# Side-chain swaps in a minibinder against a peptidoglycan binding-like domain

The starting design is a 64-residue minibinder that lays two helices and their connecting loop against a peptidoglycan binding-like domain-containing protein from Streptomycetaceae.

Target: MKATGKRAVRNTAMLGAVVAAVAGLTATPAQAQYSYWQACMQEVGSYHYLGWDLPNVTLGKGSGGVCVKELQSDLVQLGLVPSQDVANFVDGDFGDKTYDAVVAYQRKYSDAGGVDGLVGRNTWHGLIARTEFE

Starting binder: QLSTEELVDLLAALAWKGRGGLSTAENANKPVVEPAPNDPDDILYYQVFEELKRRKAERRRAAQ

In silico complex, binder last:
Amino acid sequence: MKATGKRAVRNTAMLGAVVAAVAGLTATPAQAQYSYWQACMQEVGSYHYLGWDLPNVTLGKGSGGVCVKELQSDLVQLGLVPSQDVANFVDGDFGDKTYDAVVAYQRKYSDAGGVDGLVGRNTWHGLIARTEFE
Amino acid sequence: QLSTEELVDLLAALAWKGRGGLSTAENANKPVVEPAPNDPDDILYYQVFEELKRRKAERRRAAQ
Repeated sequence: MKATGKRAVRNTAMLGAVVAAVAGLTATPAQAQYSYWQACMQEVGSYHYLGWDLPNVTLGKGSGGVCVKELQSDLVQLGLVPSQDVANFVDGDFGDKTYDAVVAYQRKYSDAGGVDGLVGRNTWHGLIARTEFE
Repeated sequence: QLSTEELVDLLAALAWKGRGGLSTAENANKPVVEPAPNDPDDILYYQVFEELKRRKAERRRAAQ
């Protein structure tokens, strides 16, 4: 559902349903949905902290790739991206608009530890906690 | 009672508490400090984490 893919803890049972073969698409052919979160951690490595596996990377302006797509998806989910920018925001390029949204996050949430426009350990933990539980 | 949003804010505030999750270059190379089982803030962290999981499960059940 959300692009977060923070499978986090386990498959949720979205299934309250049996496989209700509704419309014949209970299983999409062949393509497992691949979360940006898991792809990011596979690419850059992860570390375990306080019950989470977290990406072992600091992102900033100029970063690119799937970890940036995860960041961008989280920022959209948290309502930190102006509505006119949402449609094209998750592009994997940490540019000025992504920088502005990260700064907006860090200004809003003091747990980030400061406003530097960089996505490090505090910001990654805050992003996953807020997208997983809110 | 704290709202779910307030609990998430508390969880995030307890996670790093000055222990080196900052983004600066000086802190990015510091080792991750392991939680301690008898540290009151880490105990509270896990209590909040369990309550958030319980609320999430309850919301899913109510949505069925």

On the binder's first helix, V8 rests against target A129 and R130, and D9 forms a salt bridge with that arginine. The loop runs past target R121 and on to target Y49 and L50. On the second helix, Y45 hydrogen bonds to target W52, H125 and the L50 backbone, while F49, L52, K53 and K56 gather around target F133.

All structures and binding effects here are computed, not measured. Each trial makes one or two swaps in the template, meaning the best design so far. Residues belong to the binder unless labelled as the target's.

## The two helices

Trial 1 is L52Q. Versus the template, this variant is predicted to be the weaker binder, so it is dropped. Glutamine still touches target F133, but K56 loses its contact with that ring. A polar amide is probably a poorer partner for phenylalanine than leucine is.

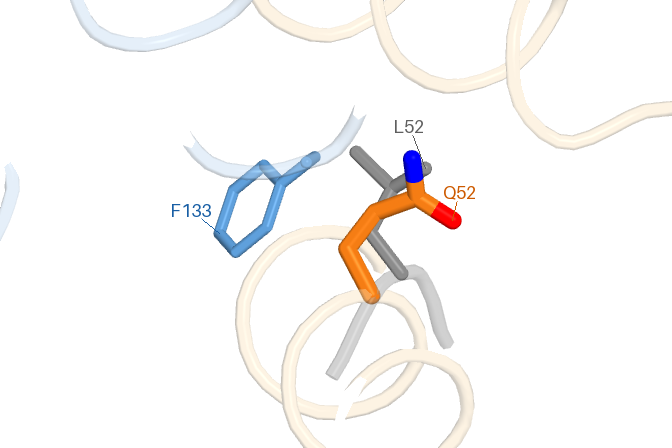
L52Q beside target F133, with the old side chain in gray, the new one in orange and the target in blue. Each close-up shows one of several predicted models, with close polar atoms joined by dashes; the description keeps to bonds found in a majority of the models.

Trial 2 combines E5K and Y45H. Engineered into the template, the pair loosens predicted binding and is set aside. K5 removes a like-charge pairing with target E134. H45 keeps the hydrogen bond to target H125 but loses those to target W52 and the L50 backbone. The shorter ring may be the cost, though neither swap is tested alone.

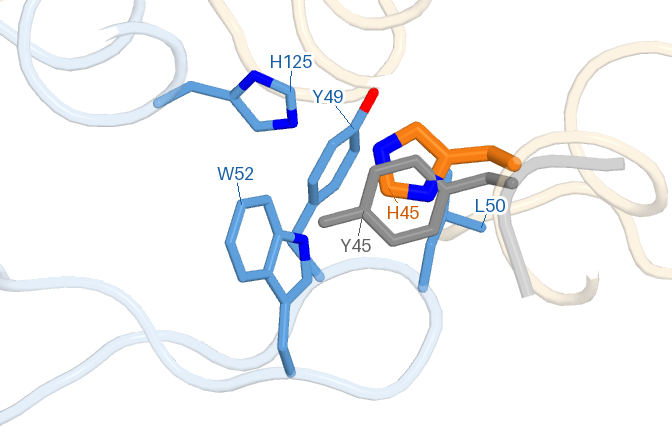
Y45H with target Y49, L50, W52 and H125, the old binder laid onto the new pose.

Trial 3 brings D42T and R60E. With both in place, the design is expected to bind better, and it becomes the template. Neither new side chain holds a steady target contact. Elsewhere, E34 gains packing against target Y49 and a hydrogen bond to the target L50 backbone, so the benefit may be indirect.

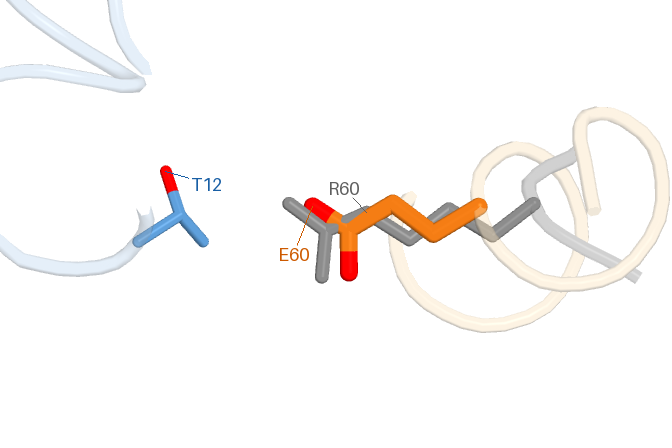
R60E, shown with target T12.

## The loop near target R121

Trial 4 pairs A13Y with A28P. This variant is modelled as a stronger binder than the template, and both swaps carry forward. Position 13 only grazes target D111 before and after, and proline gives up the backbone hydrogen bond that A28 makes to target R121. Meanwhile, T24 gains hydrogen bonds to target Q106 and the backbone of target A112 and G113. Proline may settle the loop, but its share cannot be separated from the tyrosine's.

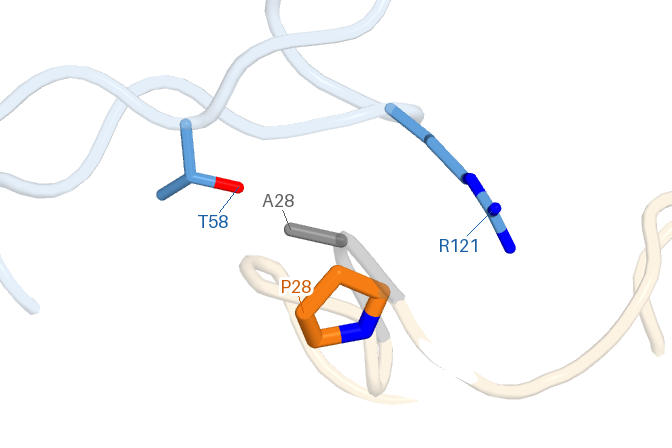
A28P with target T58 and R121.

Trial 5 is T24D. The swap tightens predicted binding and joins the template. Position 24 leaves the threonine's partners around target G113 and hydrogen bonds to the target backbone from G120 through T123, keeping a bond to the target T123 side chain. This stretch begins a target helix, where exposed backbone NH groups suit a carboxylate. Such capping plausibly outweighs the nearby negative charge of target D116.

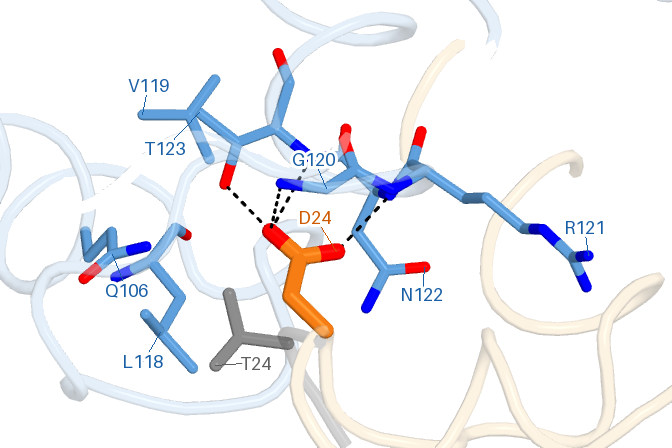
T24D with target Q106 and the stretch from L118 to T123.

Trial 6 is N27Q. With it in place, the design is expected to bind about the same, so the template stands. Like asparagine, glutamine lies against target R121, makes a backbone hydrogen bond to it and bonds to target N122. Either amide length seems to fit.

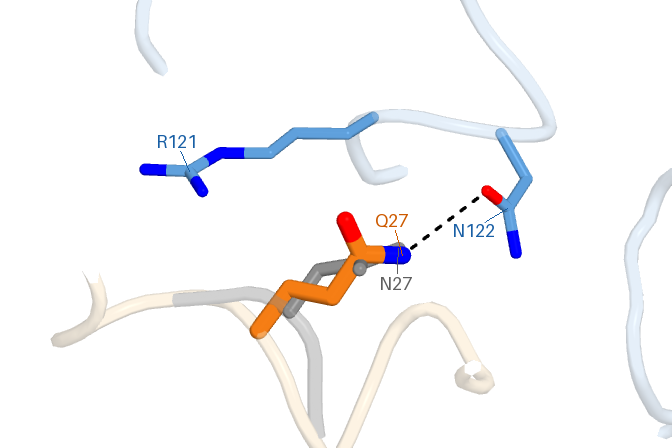
N27Q beside target R121 and N122.

## Helix faces and the adjoining loop

Trial 7 combines Y13H and L52R. Against the template, this is the weaker binder in the prediction, and it is not kept. H13 stays at the fringe of target D111. R52 touches target F133 and hydrogen bonds to its backbone, but F49 loses contact with that ring. As with L52Q, polarity at 52 may disturb the cluster, although H13 could contribute.

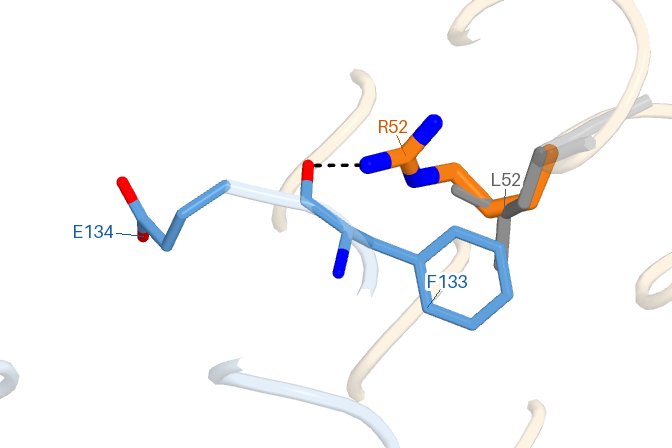
L52R beside target F133 and E134.

Trial 8 makes G18L and K30Q. Together they preserve predicted binding, and the template is unchanged. L18 trades glycine's backbone hydrogen bond to target Y49 for contact with target L50. Q30 keeps the bond to target R121, which comes from the binder's backbone and so need not depend on lysine.

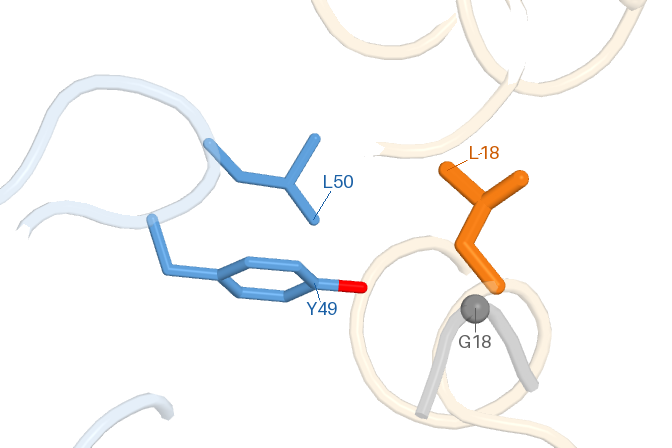
G18L beside target Y49 and L50.

Trial 9 pairs D24N with Y45M. With these swaps, the design is expected to bind far worse, and both are discarded. Neutral N24 leaves the backbone at the start of the target helix, bonding instead to target A112 through G114, D116 and the N122 side chain. M45 still leans on target L50 but makes none of tyrosine's hydrogen bonds. Disrupting both polar networks at once may explain the large drop.

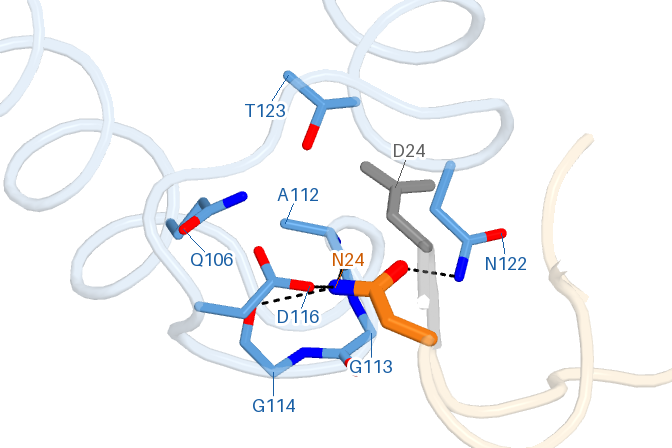
D24N with target Q106, A112 to G114, D116, N122 and T123.

## Around target R130, F133 and D111

Trial 10 is D9A. The variant is predicted to be as good a binder as the template, which stays. Alanine gives up the salt bridge to target R130 but also removes a negative charge near target D111. The two effects may roughly cancel.

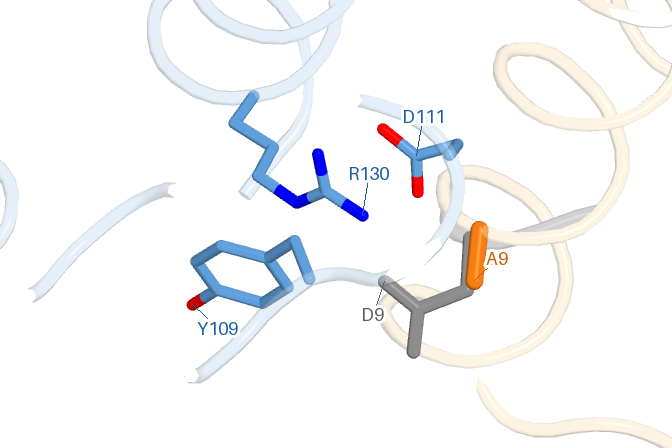
D9A with target Y109, D111 and R130.

Trial 11 combines V8L and R59H. Built into the template, they weaken computed binding and are left behind. L8 keeps valine's contacts with target A129, R130 and F133 and also reaches target E134. H59 loses arginine's hydrogen bond to the target F133 backbone. Either that loss or the extra bulk at 8 could be responsible.

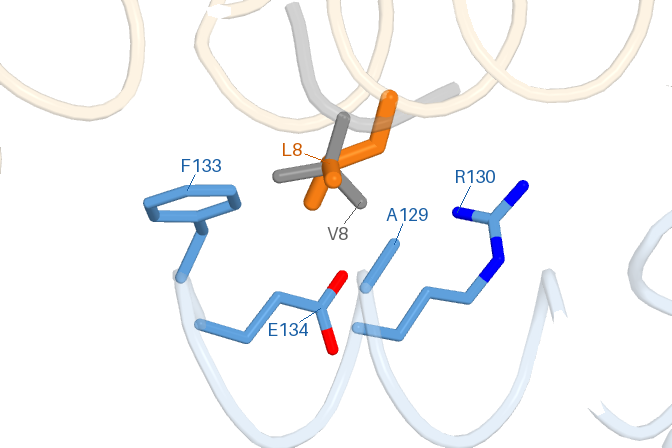
V8L with target A129, R130, F133 and E134.

Trial 12 is F49K. With lysine here, the design is expected to bind about as well, and the template keeps F49. K49 still lies against target W52 and F133 and adds a hydrogen bond to the target L50 backbone. Its long hydrocarbon stem apparently stands in for the ring.

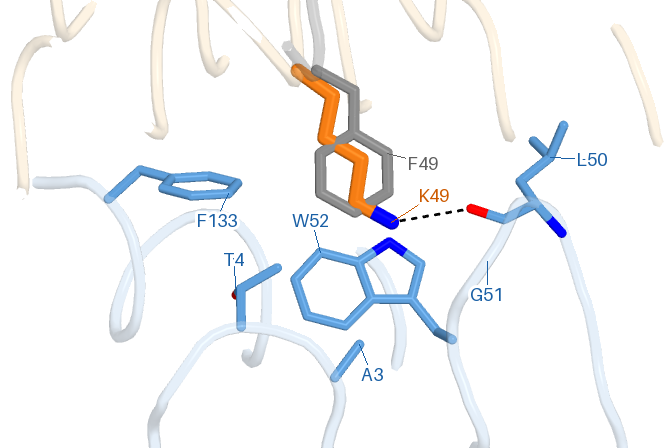
F49K with target residues including L50, G51, W52 and F133.

Trial 13 introduces Y13K and V33K. In predicted binding, this variant is level with the template and does not replace it. K13 makes closer contact with target D111, though without a salt bridge, and position 33 only brushes target Y49 either way. Both positions look peripheral.

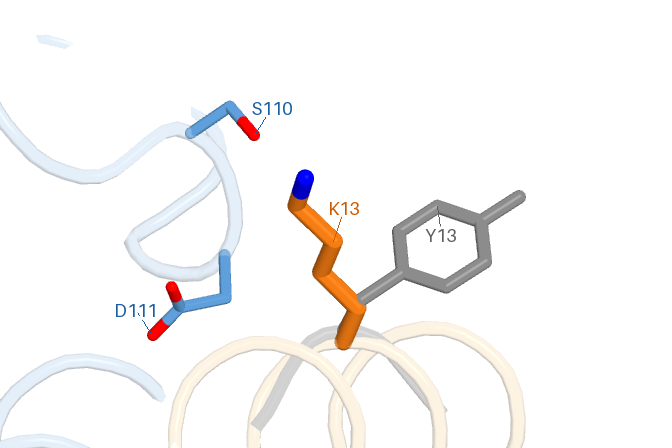
Y13K beside target S110 and D111.

## Along the connecting loop

Trial 14 makes P31V and P35I. The pair loosens modelled binding, so the prolines stay. V31 gains a backbone hydrogen bond to target R121, while I35 keeps contact with target L50 but loses target Y49. That lost packing could matter, as could greater flexibility in a loop stripped of two prolines.

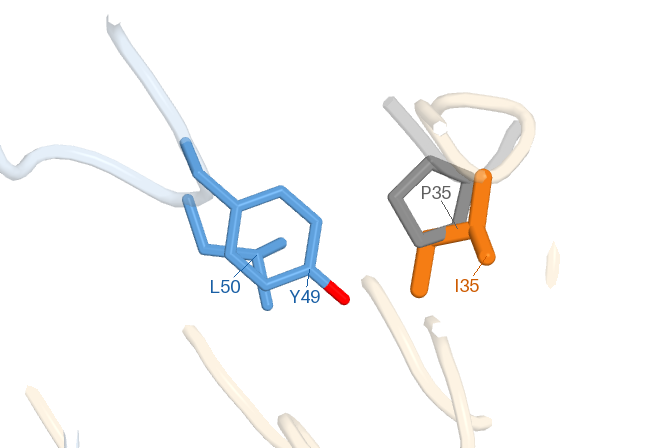
P35I beside target Y49 and L50.

Trial 15 is D24S. With serine in place, the design is expected to bind worse, and D24 remains. S24 hydrogen bonds to target G113 and D116 and abandons the start of the target helix. This lone swap supports the inference that a hydroxyl, whether from serine or threonine, cannot replace the carboxylate cap.

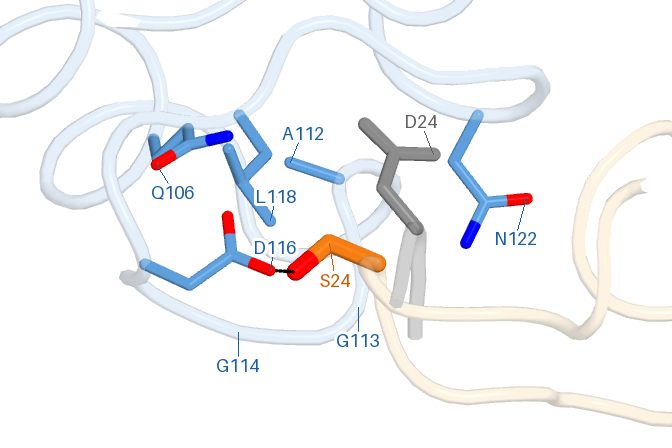
D24S with target Q106, A112 to G114, D116, L118 and N122.

## The second helix and the end of the loop

Trial 16 combines E34Q and K53R. Versus the template, the variant is computed to be an equally good binder, and it is not adopted. Q34 hydrogen bonds to the target backbone at H48 in place of L50, and R53 rests on target F133 as lysine does. Both appear to be even exchanges.

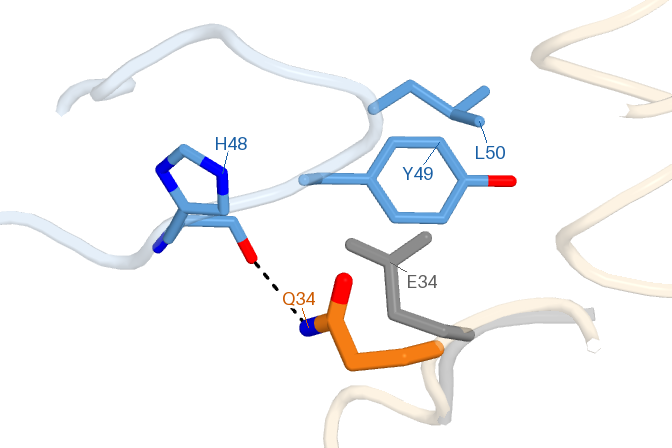
E34Q with target H48, Y49 and L50.

Trial 17 is L52V. The swap preserves predicted binding, and the template retains leucine. Valine is shorter but still reaches target F133. Set beside the glutamine and arginine variants, this suggests that nonpolar character matters more than length here.

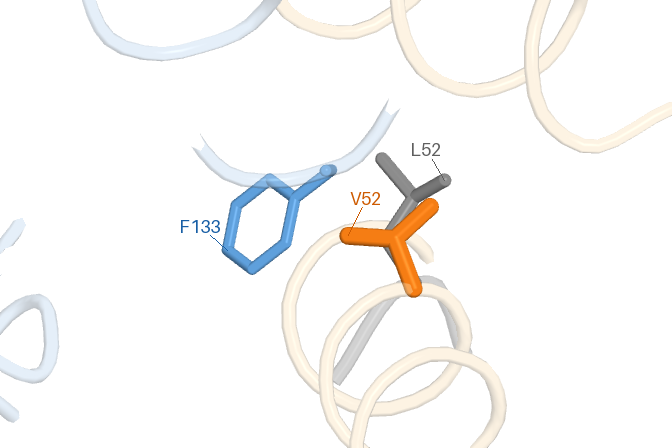
L52V beside target F133.

Trial 18 pairs D9S with Y45I. Carrying both, the design is expected to bind worse, and the template holds. S9 replaces the salt bridge to target R130 with a hydrogen bond. I45 touches target L50 but loses tyrosine's hydrogen bonds. Since D9A is tolerated, position 45 is the likelier cause.

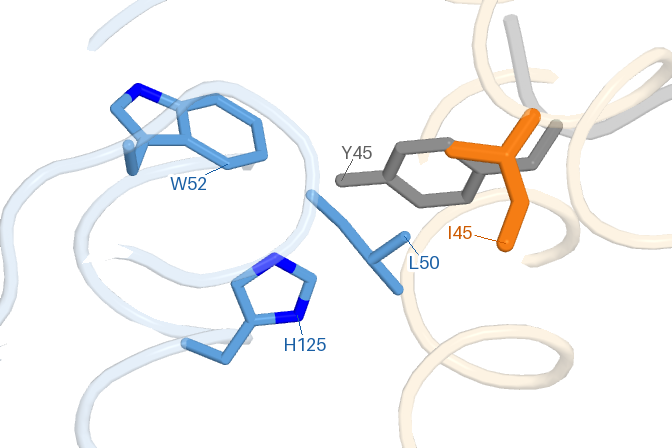
Y45I with target L50, W52 and H125.

## The whole interface

The best design in the series is the template from trial 5, carrying A13Y, T24D, A28P, D42T and R60E. It is predicted to bind far better than the start, with a confidently modelled interface.

Final binder: QLSTEELVDLLAYLAWKGRGGLSDAENPNKPVVEPAPNDPDTILYYQVFEELKRRKAERERAAQ

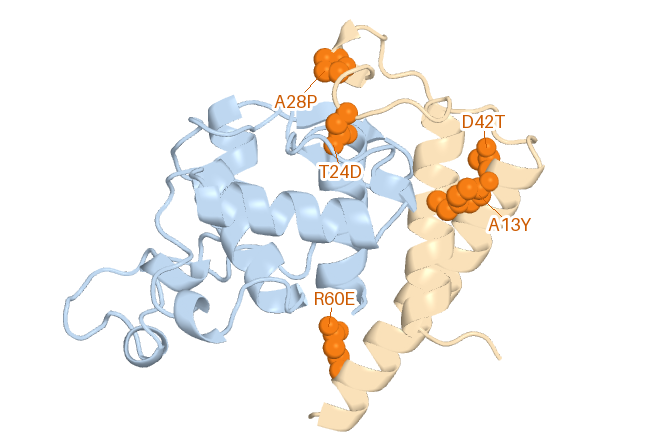
The final complex, with the target in pale blue, the binder in pale orange and the side chains that differ from the start as orange spheres.

The predictions favor aspartate at binder position 24, capping the target helix that begins at R121, and a nonpolar side chain such as leucine or valine at 52, against target F133. Single swaps support both preferences. They also favor tyrosine at 45, linking target L50, W52 and H125, although every replacement there comes with a second swap.

Positions 9, 27 and 49 tolerate the single swaps tried, and 13, 18, 30, 33, 34 and 53 each change in a pair with little predicted effect. On the weaker evidence of paired swaps, it is safer to keep V8 with R59, and P31 with P35. The changes to avoid are a neutral residue at 24, a polar or charged one at 52, and anything at 45 that gives up tyrosine's hydrogen bonds.